# Nanobody design against a plasmid-derived single-stranded DNA-binding protein from Bacteroidota

Target sequence: MYNNSGINKVFLLGHIESSPRLHKTAKAENICFTLKTVERIQKNSEPVEHVELHNLIVDKNLADIQNIEIKKNDLLHIVGKIQTKMWVDEENIKRYKTEIVVTQLTPIVNQVVETY

Starting nanobody, numbered sequentially along the chain: EVQLLESGGGEVQPGGSLRLSCAASGFTISDYDMSWYRQAPGKQREWVSTIDPDGETYYAESVKGRFTISRDNAKNTLYLQMSSLRAEDTAVYYCAKFRDSDKITFNLTDSNLYWGQGTLVTVKP

Predicted complex (target, then binder):
Amino acid sequence: MYNNSGINKVFLLGHIESSPRLHKTAKAENICFTLKTVERIQKNSEPVEHVELHNLIVDKNLADIQNIEIKKNDLLHIVGKIQTKMWVDEENIKRYKTEIVVTQLTPIVNQVVETY
Amino acid sequence: EVQLLESGGGEVQPGGSLRLSCAASGFTISDYDMSWYRQAPGKQREWVSTIDPDGETYYAESVKGRFTISRDNAKNTLYLQMSSLRAEDTAVYYCAKFRDSDKITFNLTDSNLYWGQGTLVTVKP
């Protein structure tokens, strides 16, 4: 049972779209990348793909991932939570970025091959 | 192919200012976390500041409020404006980015960084 007054959970299954980027701050060392999810729906008797790109942040110290390697095009199952950051950029424009803070990361291709 | 060339170091009095530059080639700096590190004599390299691709900036507590990281993406150049310099800021300063890799593990170390040659900053006691 959670110990907060609300629920903030995200579940994604998708492919790594961008090359993962290493990110270091005073508070954290993270791996950042974009995950692509694709949904196929019918619209006016034509198949249409709806694509979403999700910004993922993974703390390098996340449990159970110390031996996982990731690269572009890997298929991942993701559990995480949504947060939106705001900052003022180099041109003095307020920017917002919605990110998925990853709490579980499971490569699908690598784990299936390794379990047989 | 990847080159990082720091410049702008020198000798200053306590309370003085310097601006460091890092000319980059072989990659586009706005696509990466770009960082400054420093190494004082007899000590390990330490992280100083980072600017990420989104332009958000981060600072070590020891330099916050005194140092400003910036970049000129058109010139592919990273900067560190240092002010209110102290004796403990004496170090060789390095521009750094993480090495490109086809695969990335969750074990990040300084060995994953590409370093410039460094520029010496000396704050006279």
């Amino acid at each position: 049972m959670y110990n907060n007054s609300g629920i903030n959970k995200v579940f994604l299954l998708g492919h790594i779209e961008s090359s993962p980027r290493l990110h270091k701050t005073a508070k954290a060392e993270n791996i950042c990348f974009t995950l692509k999810t694709v949904e196929r729906i019918q619209k006016n008797s034509e198949p249409v793909e709806h694509v979403e790109l999700h910004n993922l942040i993974v703390d390098k110290n996340l449990a159970d991932i110390q031996n996982i390697e990731i690269k572009k095009n890997d298929l991942l199952h993701i559990v995480g939570k949504i947060q939106t950051k705001m900052w003022v950029d180099e041109e003095n424009i307020k920017r917002y970025k919605t990110e998925i803070v990853v709490t579980q990361l499971t490569p699908i291709v690598n784990q299936v091959v390794e379990t047989y | 192919e990847v080159q990082l060339l720091e410049s702008g170091g020198g000798e200053v009095q306590p309370g003085g200012s310097l601006r460091l530059s890092c000319a980059a080639s072989g990659f586009t700096i706005s696509d990466y976390d770009m960082s400054w590190y420093r190494q004082a004599p007899g000590k390990q390299r330490e992280w100083v500041s980072t600017i990420d691709p989104d332009g958000e900036t981060y600072y070590a507590e020891s330099v916050k409020g005194r140092f400003t990281i910036s970049r000129d993406n058109a010139k592919n150049t990273l900067y560190l404006q240092m002010s209110s310099l102290r004796a403990e800021d004496t170090a060789v300063y390095y521009c750094a980015k993480f090495r490109d890799s086809d695969k990335i593990t969750f074990n990040l170390t300084d060995s994953n960084l590409y370093w410039g040659q460094g520029t010496l900053v000396t704050v006279k006691p």

All structures, and the effect of every mutation, were computed rather than measured.

## Around target R21–H23 and W87

The first variant was P53F/S101T. Binder P53, in CDR2, lay against target R21, while S101, in CDR3, had no stable partner. The variant was predicted to bind more weakly than the starting design, which remained the template. F53 still met R21, but binder D33 stopped packing against target H23, so the larger ring may have disturbed its surroundings.

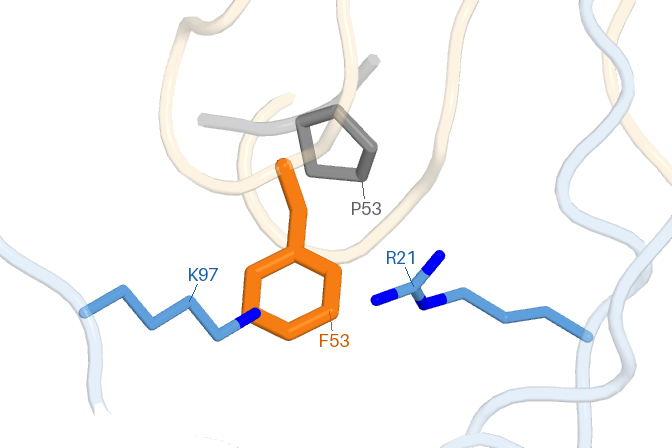
P53F beside target R21 and K97, with the old side chain in gray, the new one in orange and target residues in blue. Here and below, any dashes link polar atoms that lie close in one sampled model; the text goes by what most predictions agree on, which may be fewer bonds.

D33S/F98Y/F106R changed three contact residues. D33, in CDR1, formed a salt bridge with target R21 and a hydrogen bond to H23. In CDR3, F98 touched target L22, and F106 sat among target I31, V58, I65, I68, I70 and L105. The mutations were predicted to impair binding severely. No reliable pose emerged, though losing a salt bridge and putting a charge into a hydrophobic patch were both plausible causes.

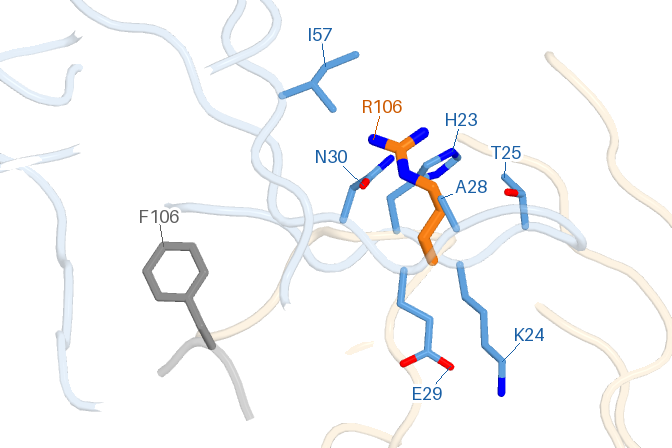
F106R overlaid on the template's pose, with target residues including H23, K24, E29 and I57.

In D54E/F98I, the original aspartate touched target W87 and paired with K97, and the phenylalanine rested on target L22. Predicted binding was essentially unchanged, and the template was kept. E54 preserved the salt bridge and the packing on W87, while I98 only grazed target P20 and L22. A longer acid at 54 and an aliphatic residue at 98 both seemed tolerable.

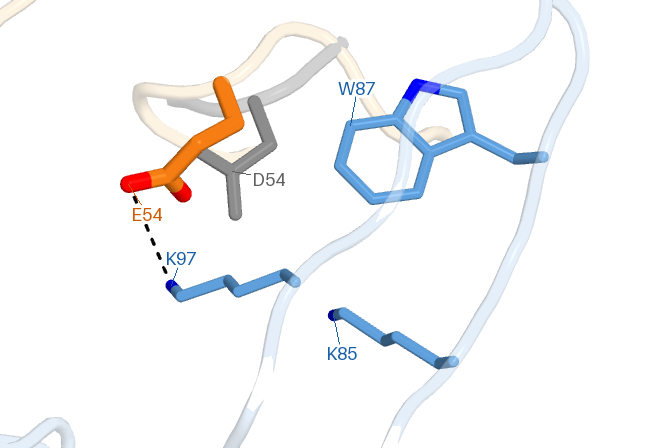
D54E with target K85, W87 and K97.

Y32N/D54E/F98R revisited those two sites and added binder Y32, which had no lasting contact. This variant was predicted to bind far more weakly. R98 touched target L22 and hydrogen-bonded to the P20 backbone, but binder D52 and P53 lost their contacts with target H23, K85 and R21. Since D54E had just been tolerated, suspicion fell on the charge at 98 or the loss of Y32.

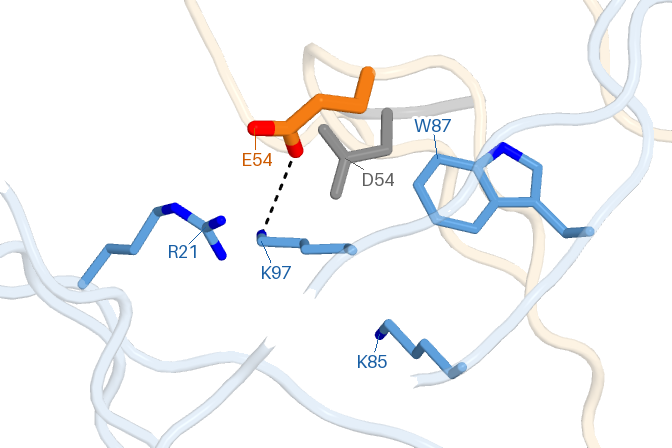
D54E with target R21, K85, W87 and K97.

## The CDR3 contacts and the surface facing target R21

Y58T/T105H/L108S replaced a tyrosine lying on target H23 and T25, a threonine on target E69, and a leucine on target L22, E29 and K60. Predicted binding stayed about level, so the mutations were not adopted. T58 hydrogen-bonded to the backbone of target K24, H105 spread across target N67 to E69, and S108 kept only a backbone hydrogen bond to target K60. Gains and losses may have cancelled.

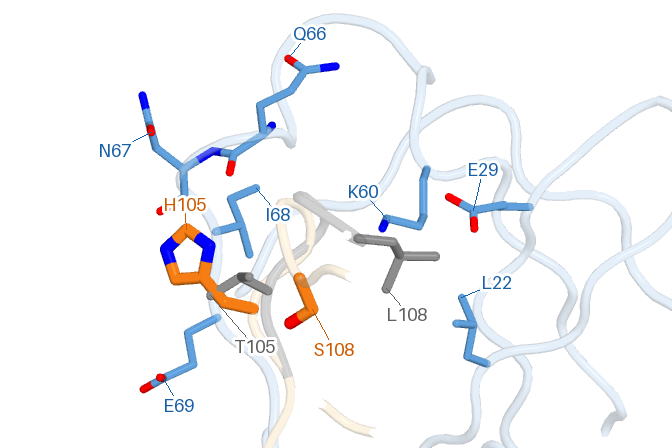
T105H and L108S with target L22, E29, K60 and Q66 to E69.

D33G/F98V altered the aspartate that held target R21 and H23, together with the ring on target L22. A large drop in binding was predicted, and the nanobody could not be placed with confidence. As isoleucine had been acceptable at 98, removal of the acid looked the likelier cause.

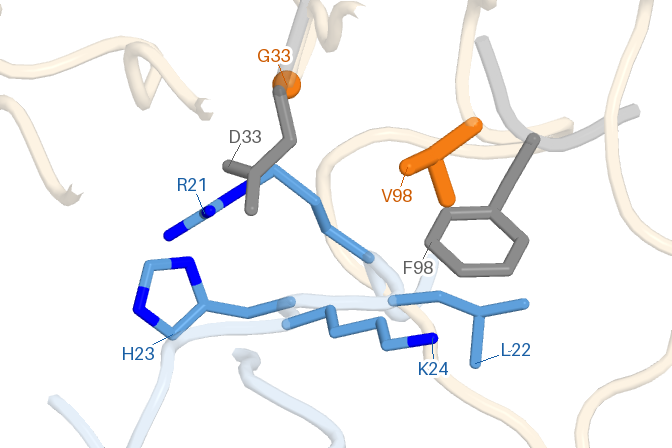
D33G and F98V superimposed on the template's pose, near target R21 to K24.

P53G/D102E/N112V changed the proline against target R21 and two CDR3 residues, D102 skimming target I70 and K71, and N112 skimming target L22. The combination was predicted to impair binding. Neither G53 nor V112 held a contact, and E102 stayed peripheral. New backbone hydrogen bonds from CDR3 to target Q66 and I68 apparently did not compensate. Exchanging rigid proline for flexible glycine may have loosened CDR2.

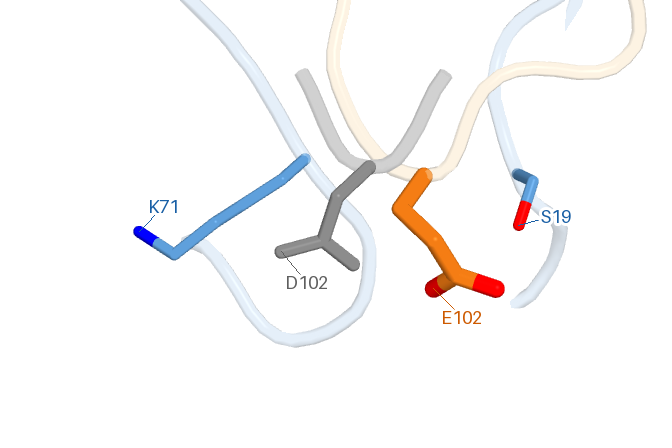
D102E with target S19 and K71.

D33G/Y59S/I104R involved the acid facing target R21, a tyrosine just reaching target A26, and an isoleucine nestled against target P20, L22 and I31. That isoleucine's backbone also paired with the backbone of target I70. The variant was predicted to bind much more weakly. With no dependable pose, the cause was uncertain: the loss of D33 could have sufficed, and arginine in a nonpolar site may have added to it.

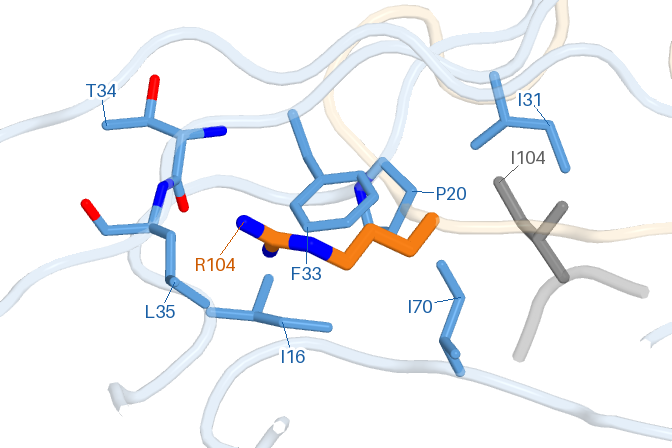
I104R overlaid on the template's pose, among target residues including I16, P20, I31, F33 and I70.

P53E/F106L exchanged the proline on target R21 and the phenylalanine in the target's hydrophobic patch. Weaker binding was predicted. E53 made a salt bridge to R21, and L106 kept most of the patch but no longer reached target V58. Binder D33 again lost its packing on target H23. Either a disturbance near R21 or a less completely filled patch could have been responsible.

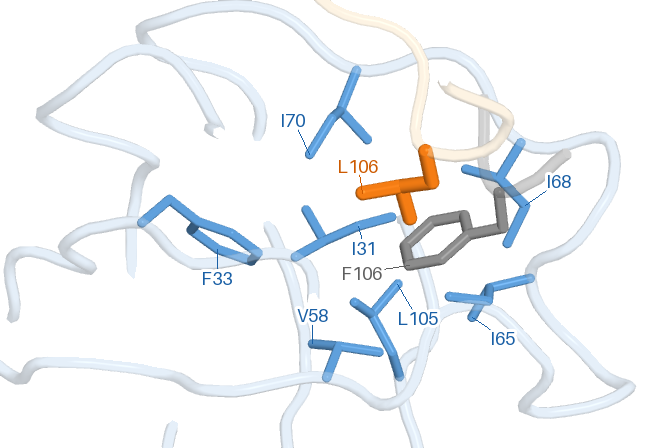
F106L among target I31, F33, V58, I65, I68, I70 and L105.

D33P/I51V paired a change to the partner of target R21 and H23 with one at I51, a CDR2 residue that brushed target E90. It was predicted to impair binding greatly. P33 lay against R21 without a salt bridge or a hydrogen bond to H23, and V51 had no regular contact. The missing polar bonds offered a ready explanation, although a contribution from I51V could not be excluded.

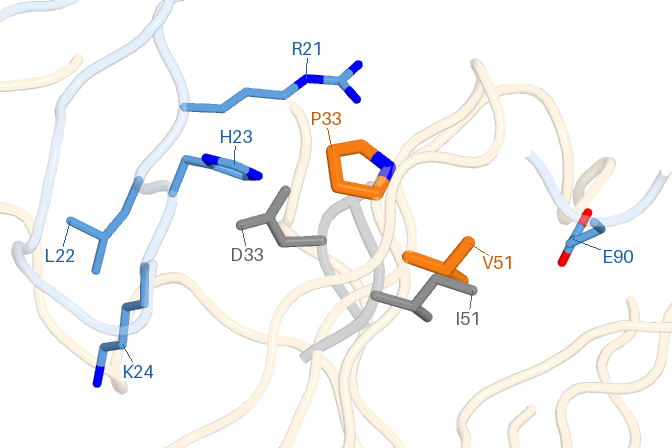
D33P and I51V with target R21 to K24 and E90.

In P53Q/L108K, the proline had touched target R21, and the leucine target L22, E29 and K60. The variant was predicted to bind more weakly. Q53 scarcely reached R21, K108 made no consistent contact, and binder D33 lost its packing on target H23. Serine had been tolerated at 108, so the cost may have come from position 53 or from placing a lysine near target K60.

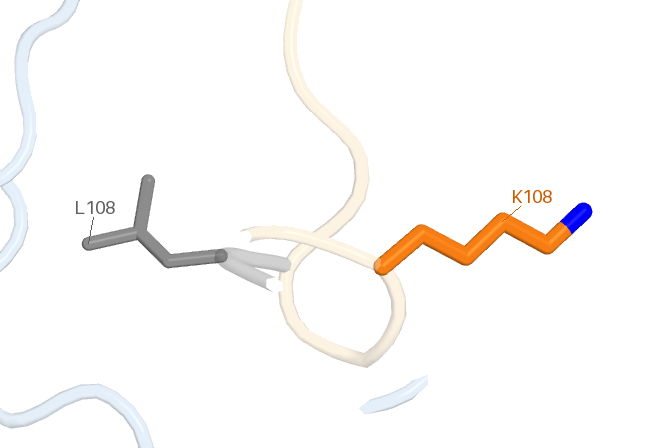
L108K, with the old binder laid onto the new pose and no target residue close enough to draw.

D33W/I51N returned to the acid at target R21 and H23 and the isoleucine near target E90. Predicted binding fell sharply, and no trustworthy pose was found. Tryptophan is bulky and cannot form a salt bridge, while a polar residue at 51, a position that usually faces the nanobody core, may have unsettled CDR2.

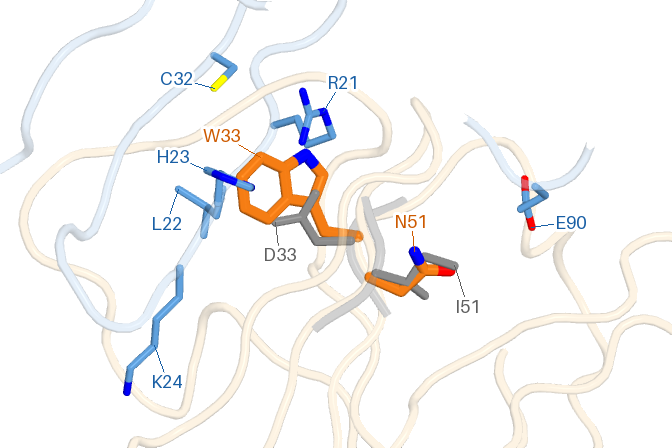
D33W and I51N superimposed on the template's pose, with target R21 to K24, C32 and E90.

## Along target K85–E90 and the S19–P20 loop

T57R/Y58N changed adjacent CDR2 residues: T57 had no stable partner, and Y58 lay on target H23 and T25. The pair was predicted to improve binding, and this variant became the template. R57 hydrogen-bonded to the backbone of target V88, while N58 stayed on T25. Elsewhere, binder Y37 gained a hydrogen bond to target K24, and binder D52 lost its salt bridge to target K85. Arginine's long reach to backbone oxygens may have helped, but neither mutation was tested alone.

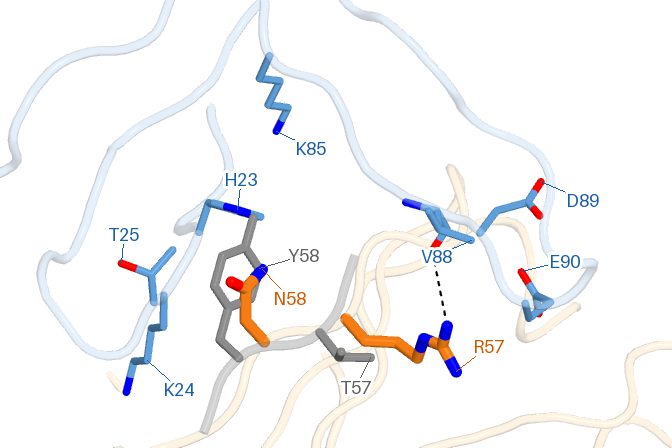
T57R and Y58N with target H23 to T25, K85 and V88 to E90.

D52T/S101T/K103I acted on residues with only glancing contacts in this template, D52 with target R21 and H23, and S101 and K103 with target S19. The variant was predicted to bind more tightly and was carried forward as the template. T52 remained marginal, but T101 packed against target P20 and made a backbone hydrogen bond to S19, and I103 lay on target E69 and K71. A closer CDR3 fit was a plausible reason, perhaps aided by removing a positive charge near K71.

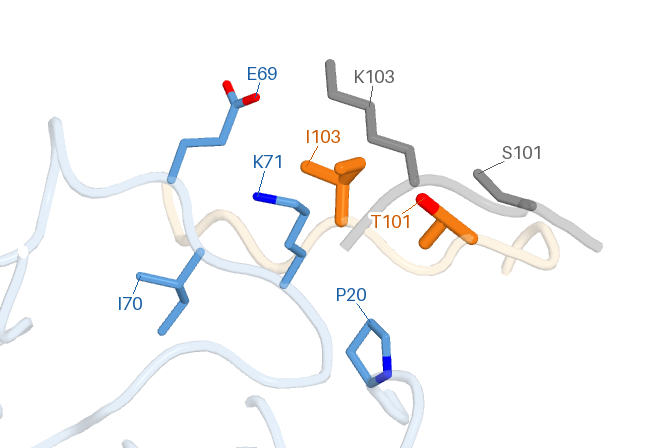
S101T and K103I with target P20, E69, I70 and K71.

P53F/D54E/N107K replaced a proline that by now had no steady contact, the aspartate on target W87, and an asparagine grazing target Q66. There was little change in predicted binding, and the template was retained. F53 met target R21, E54 paired with target K97, and K107 touched target Q66 and hydrogen-bonded to N67. Binder D33 lost its hydrogen bond to target H23, which may have offset these additions.

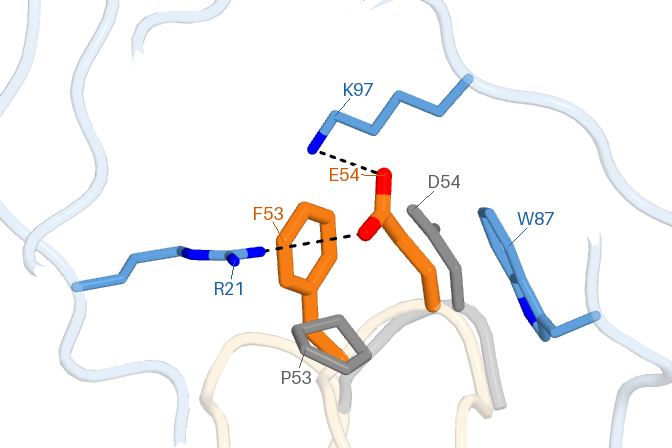
P53F and D54E with target R21, W87 and K97.

In I51L/R57Y, the isoleucine had packed against target E90, and the arginine had hydrogen-bonded to the backbone of target V88 and D89. The mutations were predicted to impair binding heavily. L51 hardly reached E90, Y57 bonded only to V88, and binder D54 lost its backbone hydrogen bond to target W87. CDR2 seemed to fit this strand less well, though these modest shifts did not fully explain so large an effect.

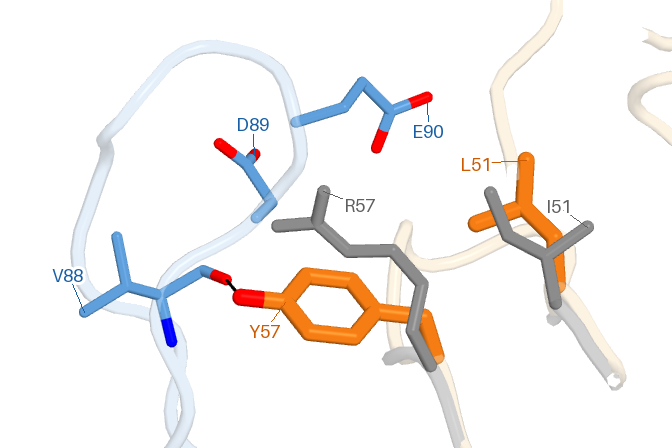
I51L and R57Y with target V88, D89 and E90.

## The whole interface

The best design carried D52T/T57R/Y58N/S101T/K103I. It was predicted to bind far more tightly than the starting nanobody, and its interface was modelled with confidence.

Final sequence: EVQLLESGGGEVQPGGSLRLSCAASGFTISDYDMSWYRQAPGKQREWVSTITPDGERNYAESVKGRFTISRDNAKNTLYLQMSSLRAEDTAVYYCAKFRDTDIITFNLTDSNLYWGQGTLVTVKP

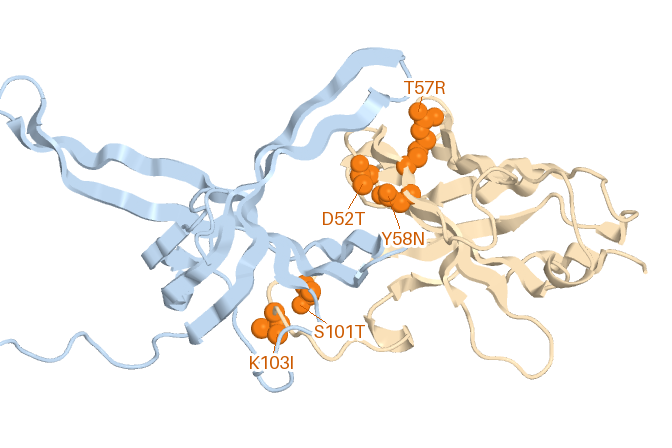
The final complex, with the target in pale blue, the binder in pale orange and side chains that differ from the start as orange spheres.

The predictions favored aspartate at binder position 33, facing target R21 and H23. Every variant that replaced it fared much worse, although each carried other mutations. In CDR3 they favored hydrophobic side chains: F106 in the patch around target I31, V58 and I70, I104 beside it, and phenylalanine or isoleucine at 98 near target L22. Binder T101 and I103, introduced along with T52, extended this surface over target S19, P20, E69 and K71.

In CDR2, the favored arrangement had I51 against target E90, either acid at 54 beside target W87, and R57, accompanied by N58, donating hydrogen bonds to the backbone of target V88 and D89.

The predictions argued against removing D33, placing arginine at 98, 104 or 106, or replacing I51, though all this evidence came from combined mutations. Proline was also the safer choice at 53, since no variant that replaced it was predicted to bind more tightly, even when it added a salt bridge.